# Minibinder edits against an Actinomycetota cupin domain-containing protein

The target is a cupin domain-containing protein from Actinomycetota.

Target sequence: MEHLPAEDLRWEAAPRAHFTGRVWLASLGVMPDEAGLTALAVHFEPGARTGWHHHPEGQILYVVAGTGIVADRDGRRIVAGPGDVVRTPPGVVHWHGATPEGPMTHLSLTTGGPTEWTGEPVTDADYRGGEIPPR

Starting binder: MSKEELIEEAEEVFEEVAREGAFNPIQQGFFRFMLTGFIRQYREADEEEEEEYERALRSFIRAMREALARR

A model of the two together, with the target as the first chain:
């Protein structure tokens, strides 16, 4: 058994290759054997977001604070508030992040291996999705 | 504003969030956990890292203030 005290949680700036704006990542752990479960804490500063990506076995996001945007290639767009859960299906290419006006903090749970990044950033046009309604 | 003053602000705002019930208990527990780790890291930051960590901590504070404003 391993214990991660709160004061030992370590945050790293997210790599620029896969994120736009300022994003912070902290690992809560990886279960390396049967489940391959990865748990992350993620903090998006205002306007920050992931690039286009998918997870082989899907992803669960729990919004801890702020307002999150999750969008896919088909134009589907979800605005999630604090306490909400968003599930992205296996293989569905999407992005997520904070609104232009405020930050967003979430937990991420994934399994089945590392994130598969397309290499494409989310442009300002894609980020705004035409007219962006208030959450 | 000094590093210690900003940390004190973050702690005071979290206490207000808790007192006002701006987060449900699950959100509060996770946010407390995340904030605790970041504050420890900010305290230990080198001078070259401080500006980046200060900006990030201000955005954590902003998330809390937005939760308070929704109440």
């Amino acid at each position: 058994m391993e214990h991660l005290p709160a004061e030992d949680l370590r945050w790293e700036a997210a790599p620029r290759a896969h994120f736009t704006g300022r994003v912070w990542l902290a690992s809560l752990g990886v279960m390396p054997d049967e489940a391959g479960l990865t748990a992350l804490a993620v903090h998006f500063e205002p306007g920050a977001r992931t690039g286009w990506h998918h997870h082989p076995e899907g992803q669960i996001l729990y919004v801890v604070a702020g307002t999150g945007i999750v969008a896919d290639r088909d134009g589907r767009r979800i605005v999630a508030g604090p306490g909400d859960v968003v599930r992205t299906p296996p293989g569905v290419v999407h992005w997520h992040g904070a609104t232009p006006e405020g930050p967003m903090t979430h937990l991420s749970l994934t399994t089945g291996g590392p994130t598969e990044w397309t290499g494409e950033p989310v442009t300002d046009a894609d980020y705004r999705g035409g007219e962006i309604p208030p959450r | 504003m000094s590093k210690e003053e900003l940390i004190e602000e973050a702690e005071e705002v979290f206490e207000e969030v808790a007192r006002e019930g701006a987060f449900n208990p699950i959100q509060q527990g996770f946010f407390r956990f995340m904030l605790t780790g970041f504050i420890r890291q900010y305290r230990e930051a080198d001078e070259e890292e401080e500006e980046e960590y200060e900006r990030a901590l201000r955005s954590f504070i902003r998330a809390m203030r937005e939760a308070l404003a929704r109440r």

Every structure here, and every gain, loss or lack of change in binding, is a computational estimate, not a measurement.

## F33M+M34Q+G37K

As far as binding the target goes, F33M+M34Q+G37K is predicted to be strongly detrimental relative to the starting design. In the binder's second helix, Phe33 originally covers target Leu4, Ala6, Leu9 and Leu28, Met34 nestles among target Trp11, Ala41, Thr105 and Leu107, and Gly37 shares a backbone hydrogen bond with target Ala6. The candidate cannot be placed reliably; polar glutamine and long, charged lysine may suit this largely nonpolar surface poorly.

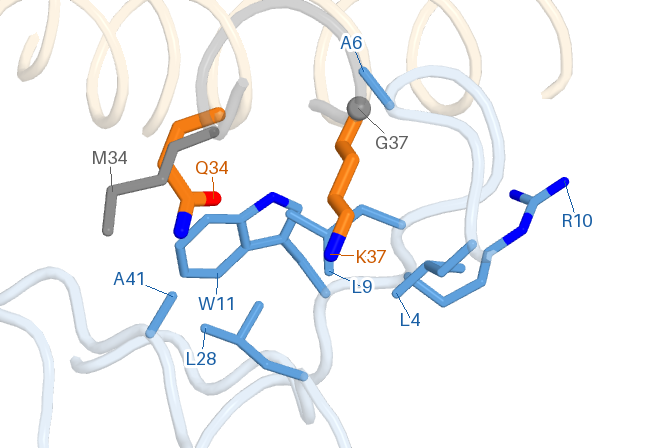
M34Q+G37K overlaid on the earlier pose, with old side chains gray, new ones orange and target residues, including Ala6 and Trp11, blue. Only one of the repeated predictions is pictured each time, with dashes for its possible hydrogen bonds; the description keeps to bonds found in a majority of the models.

## E66I+R70A

The E66I+R70A variant's predicted affinity stays about level with the starting design, which remains the running best. In the binder's third helix, position 66 only grazes target Gly102 and Pro103 with either side chain. Ala70 gives up arginine's hydrogen bond to target Thr67 and contact with Pro82, suggesting that these are dispensable.

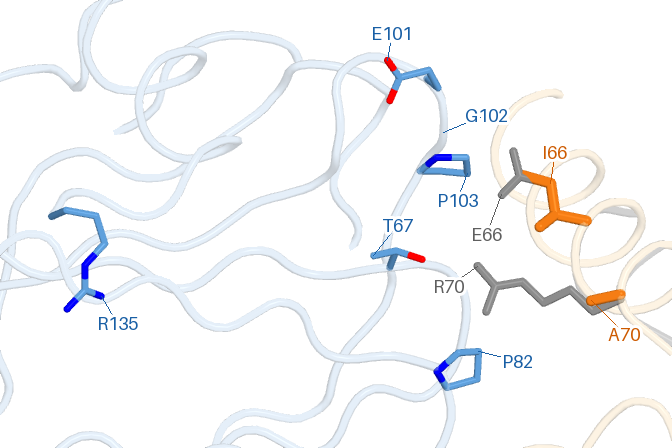
E66I+R70A beside target Thr67, Pro82 and Pro103.

## F30Y+F31V

F30Y+F31V leaves the binder's modelled hold on the target much looser than that of the running best. Both second-helix phenylalanines originally lie against target Val64, with Phe30 also reaching target Leu107 and Phe31 target Ala65. No dependable binding arrangement emerges. Burying a hydroxyl, shrinking a hydrophobic side chain, or both could be responsible.

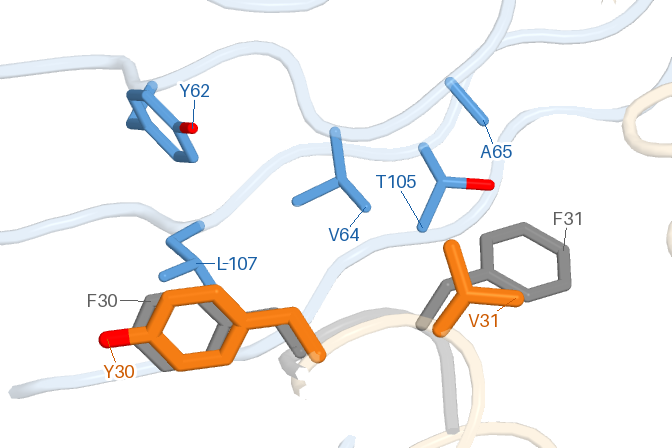
F30Y+F31V near target Val64, Ala65 and Leu107.

## A63Y+E66L

With A63Y+E66L introduced, the binder's computed affinity falls sharply. Binder Ala63 originally just brushes target Ala65 and Pro103, and Glu66 is similarly peripheral. The candidate's placement is uncertain, but since position 66 accepts isoleucine in E66I+R70A, crowding by tyrosine seems the likelier cause.

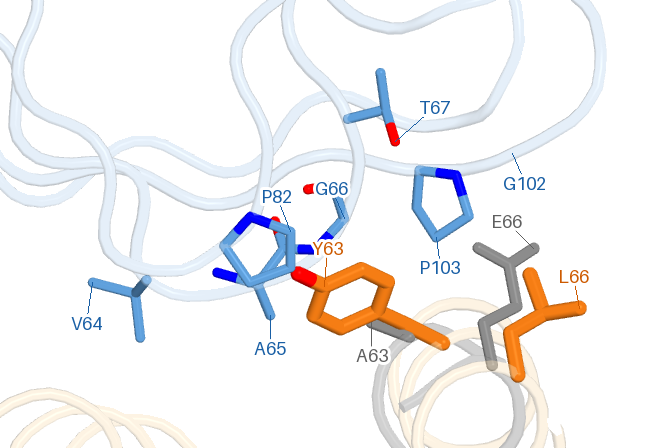
A63Y+E66L overlaid on the earlier pose, near target Ala65 and Pro103.

## A56Q+R70Y

For target binding, A56Q+R70Y is predicted to be highly detrimental. In the running best, binder Ala56 rests against target Trp24, while binder Arg70 reaches target Thr67 and Pro82. Glutamine may not fit where a methyl group meets the tryptophan, though without a trustworthy model of the complex, the new tyrosine cannot be excluded.

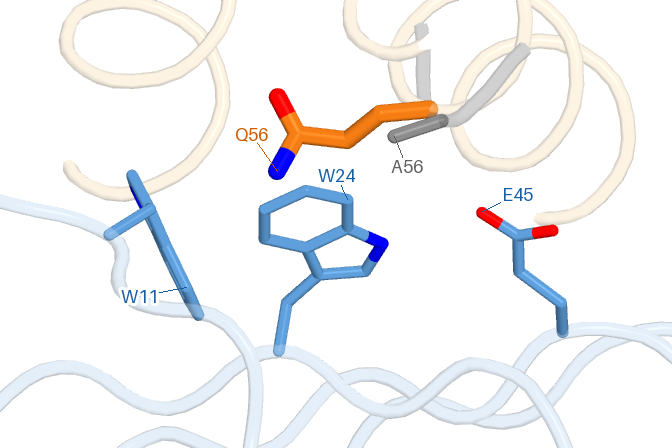
A56Q beside target Trp11, Trp24 and Glu45.

## Q27R+F33Y

The Q27R+F33Y variant's predicted affinity rises above the running best. In the second helix, binder Arg27 keeps glutamine's hydrogen bond to the target's Val64 backbone and lays its longer chain against target Tyr62, Val64 and Pro82. Binder Tyr33 retains target Ala6 and Leu9, trades Leu28 for Pro5, and hydrogen-bonds to the Leu4 backbone, presumably through its hydroxyl.

Both residues thus combine packing with a backbone hydrogen bond. This apparently outweighs the loss of binder Ile26's contact with target Tyr62 and binder Arg40's salt bridge to target Asp8. Both edits carry forward.

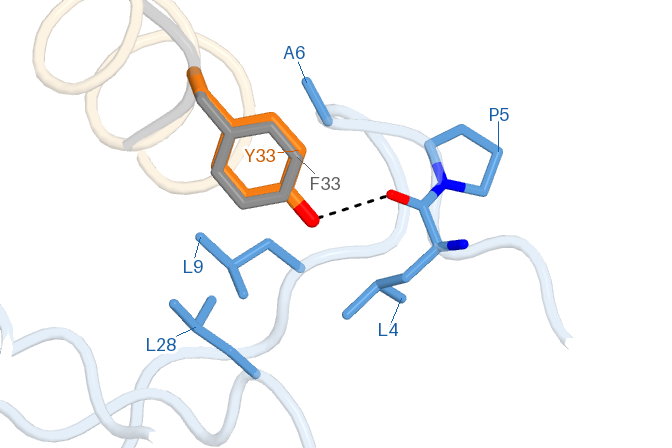
F33Y among target Leu4, Pro5, Ala6 and Leu9.

## R27K+F30D+A63R

R27K+F30D+A63R leaves the predicted hold far looser than that of the new running best, with no well-defined bound position. Aspartate puts a charge where binder Phe30 meets target Val64 and Leu107, a plausible penalty because burying a carboxylate strips away its water. Lysine may also miss binder Arg27's hydrogen bond, and arginine may overfill position 63.

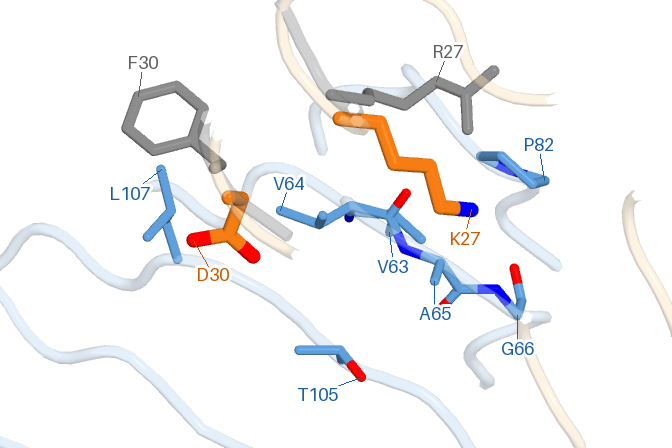
R27K+F30D overlaid on the earlier pose, near target Val64, Pro82 and Leu107.

## Q41M+F60N

With Q41M+F60N introduced, computed affinity drops steeply. Binder Gln41 normally hydrogen-bonds to the target's Trp11 backbone, while binder Phe60 leans on target Trp11 and His43. The new contacts are uncertain, but methionine lacks glutamine's hydrogen-bonding amide and asparagine lacks the ring, so either edit could disturb the fit around this tryptophan.

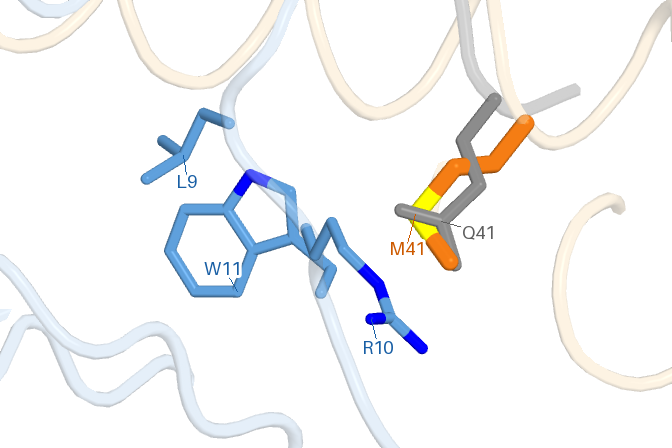
Q41M beside target Leu9, Arg10 and Trp11.

## E52P+F60Y

In terms of binding, E52P+F60Y is expected to be very detrimental. Binder Pro52 still meets target Trp24 but loses glutamate's salt bridge to Arg22, and proline may distort the third helix. Binder Tyr60 keeps target His43 but loses Trp11, suggesting that the added hydroxyl displaces the ring.

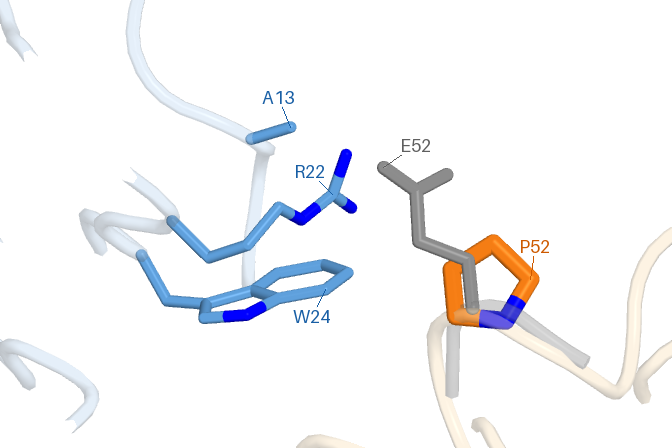
E52P near target Arg22 and Trp24.

## F60S+R62K

The F60S+R62K variant's modelled affinity sinks far below the running best, and its position on the target is unresolved. Serine removes the binder ring that meets target Trp11 and His43, while lysine may lose binder Arg62's hydrogen bond to the target's Glu101 backbone. The repeated losses implicate binder Phe60, although no candidate changes it alone.

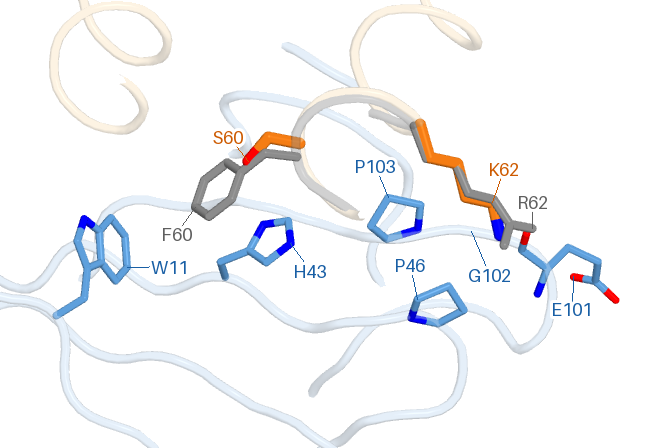
F60S+R62K overlaid on the earlier pose, near target Trp11, His43 and Glu101.

## T36K+E52L

T36K+E52L leaves the binder's computed grip much looser than that of the running best. Binder Lys36 keeps threonine's contact with target Ala6 but loses Glu7, forming no salt bridge despite the opposite charges. Binder Leu52 touches target Arg22 without pairing with its charge, and no longer meets Trp24. These modest changes do not clearly explain so large a drop.

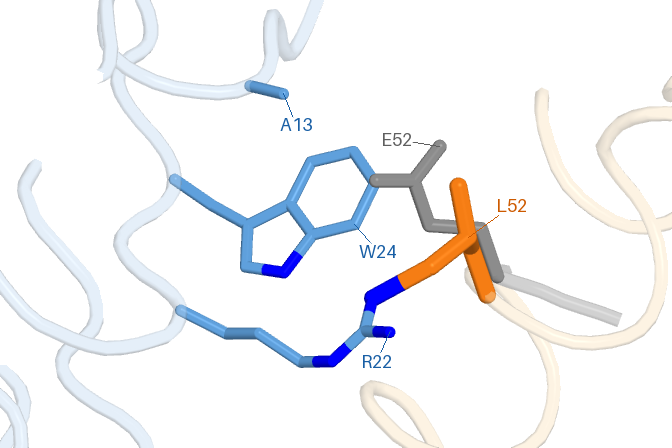
E52L near target Arg22 and Trp24.

## Y33W+R70K

With Y33W+R70K introduced, predicted affinity falls a long way. Binder Trp33 reaches target Leu28 but forfeits Pro5 and the hydrogen bond to the Leu4 backbone, while binder Lys70 loses target Thr67. A restored salt bridge between binder Arg40 and target Asp8 does not compensate. Since E66I+R70A tolerates removing the arginine, tryptophan is the stronger suspect.

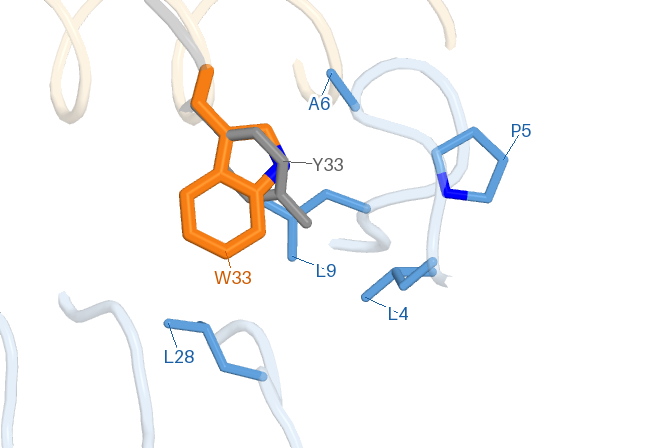
Y33W among target Leu4, Ala6, Leu9 and Leu28.

## F31R+R55P+E66A

As far as binding goes, F31R+R55P+E66A is modelled as severely detrimental. Binder Arg31 hydrogen-bonds to the target's Val64 backbone, but binder Arg27 loses its own bond there and its contact with target Tyr62. Binder positions 23 and 31 also let go of target Ala65. Arginine may be displacing a useful neighbour, while binder Pro55, now scarcely reaching target Arg22, may strain the third helix. E66A removes only marginal contacts.

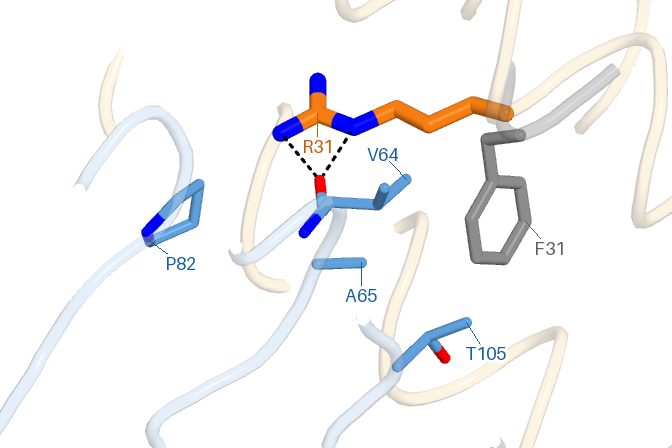
F31R beside target Val64, Ala65 and Pro82.

## M34L+R55S

The M34L+R55S variant's computed affinity climbs above the running best. Binder Ser55 removes a positive charge from beside target Arg22 and hydrogen-bonds to Glu45, plausibly exchanging repulsion for attraction. Binder Leu34 stays hydrophobic, keeping target Trp11 and Ala41 while giving up Thr105 and Leu107. Among other shifts, binder Phe30 gains target Leu28, and binder Gly37 loses its bond to target Ala6. The edits' contributions cannot be separated, and both carry forward.

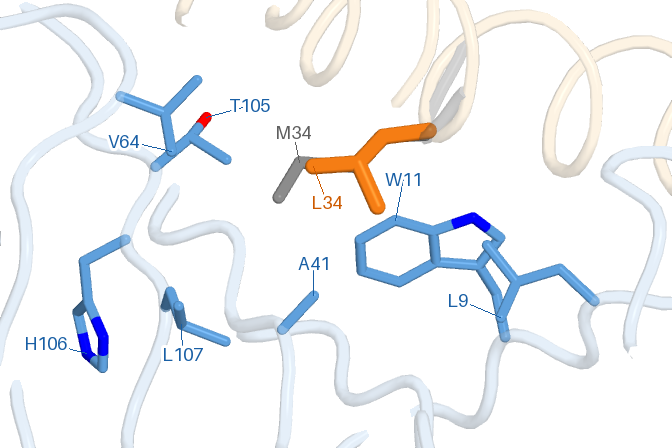
M34L among target Trp11, Ala41, Thr105 and Leu107.

## I26L+E52R

I26L+E52R leaves the predicted hold about as it was, and neither edit is kept. Binder position 26 only skims target Tyr62 either way. In this running best, binder Glu52 contacts target Trp24 without a salt bridge, and arginine preserves that contact, which may explain why charge reversal is tolerated.

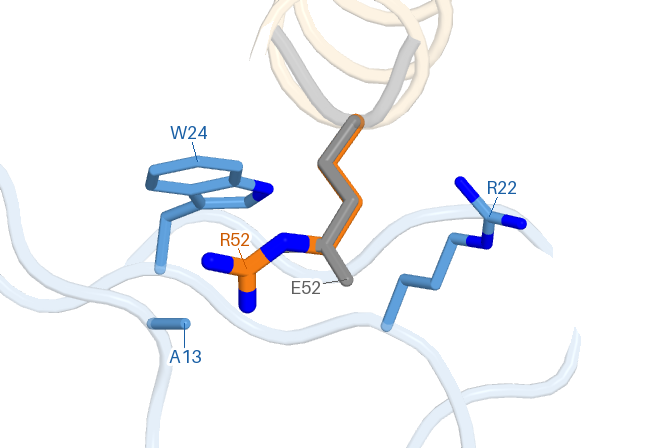
E52R near target Arg22 and Trp24.

## G37A+E52D+R62M

With G37A+E52D+R62M introduced, the binder's predicted affinity rises. Binder Ala37 settles against target Leu9, which glycine hardly reaches, and alanine generally stabilizes helices. The shorter acid, binder Asp52, restores the salt bridge to target Arg22 while keeping Trp24. Binder Met62 trades a hydrogen bond to the target's Glu101 backbone for nonpolar contact with Pro46, retaining Pro103. Any of these could contribute, and all carry forward.

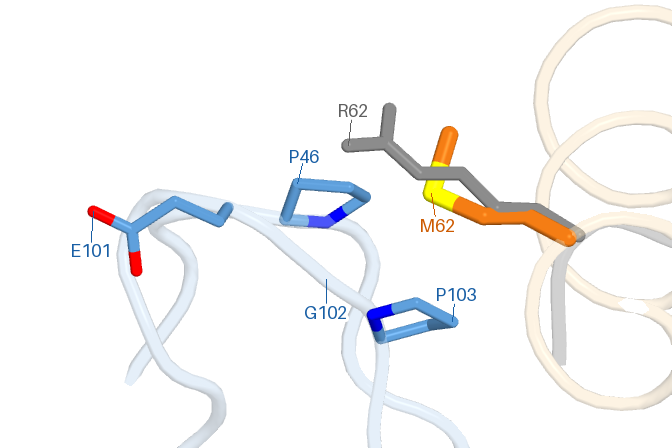
R62M beside target Pro46, Glu101 and Pro103.

## S55E+A56Y+S59T

For binding to the target, S55E+A56Y+S59T is computed to be strongly detrimental. In the running best, binder Ser55 and the Ala56 backbone hydrogen-bond to target Glu45, and binder Ser59 to target His43. The candidate has no reliable placement. Larger side chains probably crowd this close approach, and glutamate may repel target Glu45.

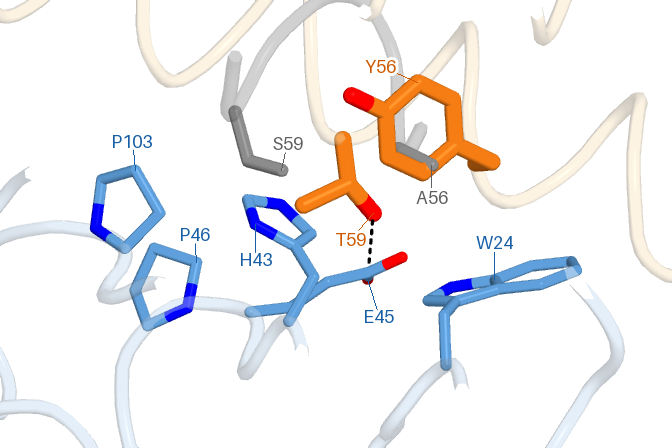
A56Y+S59T near target Trp24, His43 and Glu45.

## F31R+Y33H+R70K

The F31R+Y33H+R70K variant's expected affinity sinks far below the running best, with no convincing bound arrangement. Arginine again puts a charge where binder Phe31 covers target Val64 and Ala65, and histidine is probably too short for binder Tyr33's bond to target Leu4. Both seem likelier causes than R70K.

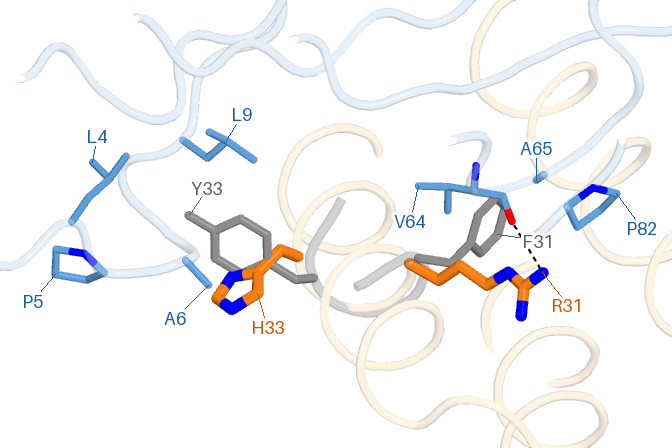
F31R+Y33H near target Leu4, Ala6, Val64 and Ala65.

## Q27R+F33Y+M34L+G37A+E52D+R55S+R62M

The best design overall combines these edits. It is predicted to bind far better than the starting design, with a confidently modelled interface.

Final binder: MSKEELIEEAEEVFEEVAREGAFNPIRQGFFRYLLTAFIRQYREADEEEEEDYESALRSFIMAMREALARR

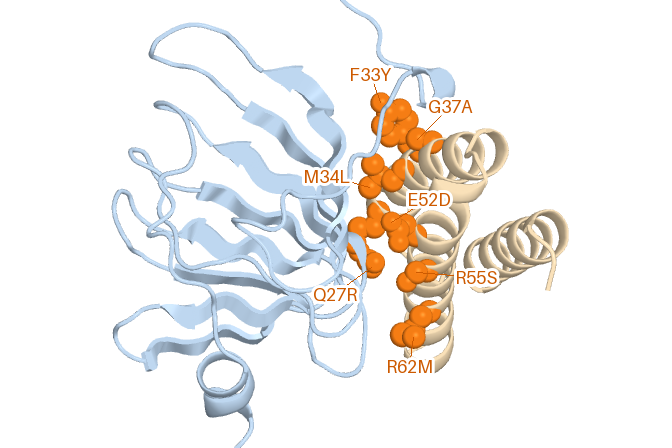
The final complex, with the target pale blue, the binder pale orange and side chains that differ from the start as orange spheres.

The predictions favor a hydrophobic core: binder Phe30 and Phe31 over target Val64, and binder Leu34, Phe38 and Phe60 around target Trp11. They also favor side chains that both pack and hydrogen-bond to target backbone, with binder Arg27, Tyr33 and Gln41 reaching target Val64, Leu4 and Trp11 respectively.

Where the helices approach the target closely, small binder residues appear preferable: alanine at 37, 56 and 63, and serine at 55 and 59 for bonds to target Glu45 and His43. The favored combination also sets binder Asp52 by target Arg22 and Trp24, and binder Met62 against target Pro46 and Pro103. Binder positions 26, 66 and 70 look less demanding.

Because every candidate combines edits, these preferences remain inferences. Taken together, the predictions argue against charged or polar replacements in the hydrophobic core, bulky residues at binder positions 37, 56 and 63, proline in the third helix, and tryptophan or histidine in place of binder Tyr33.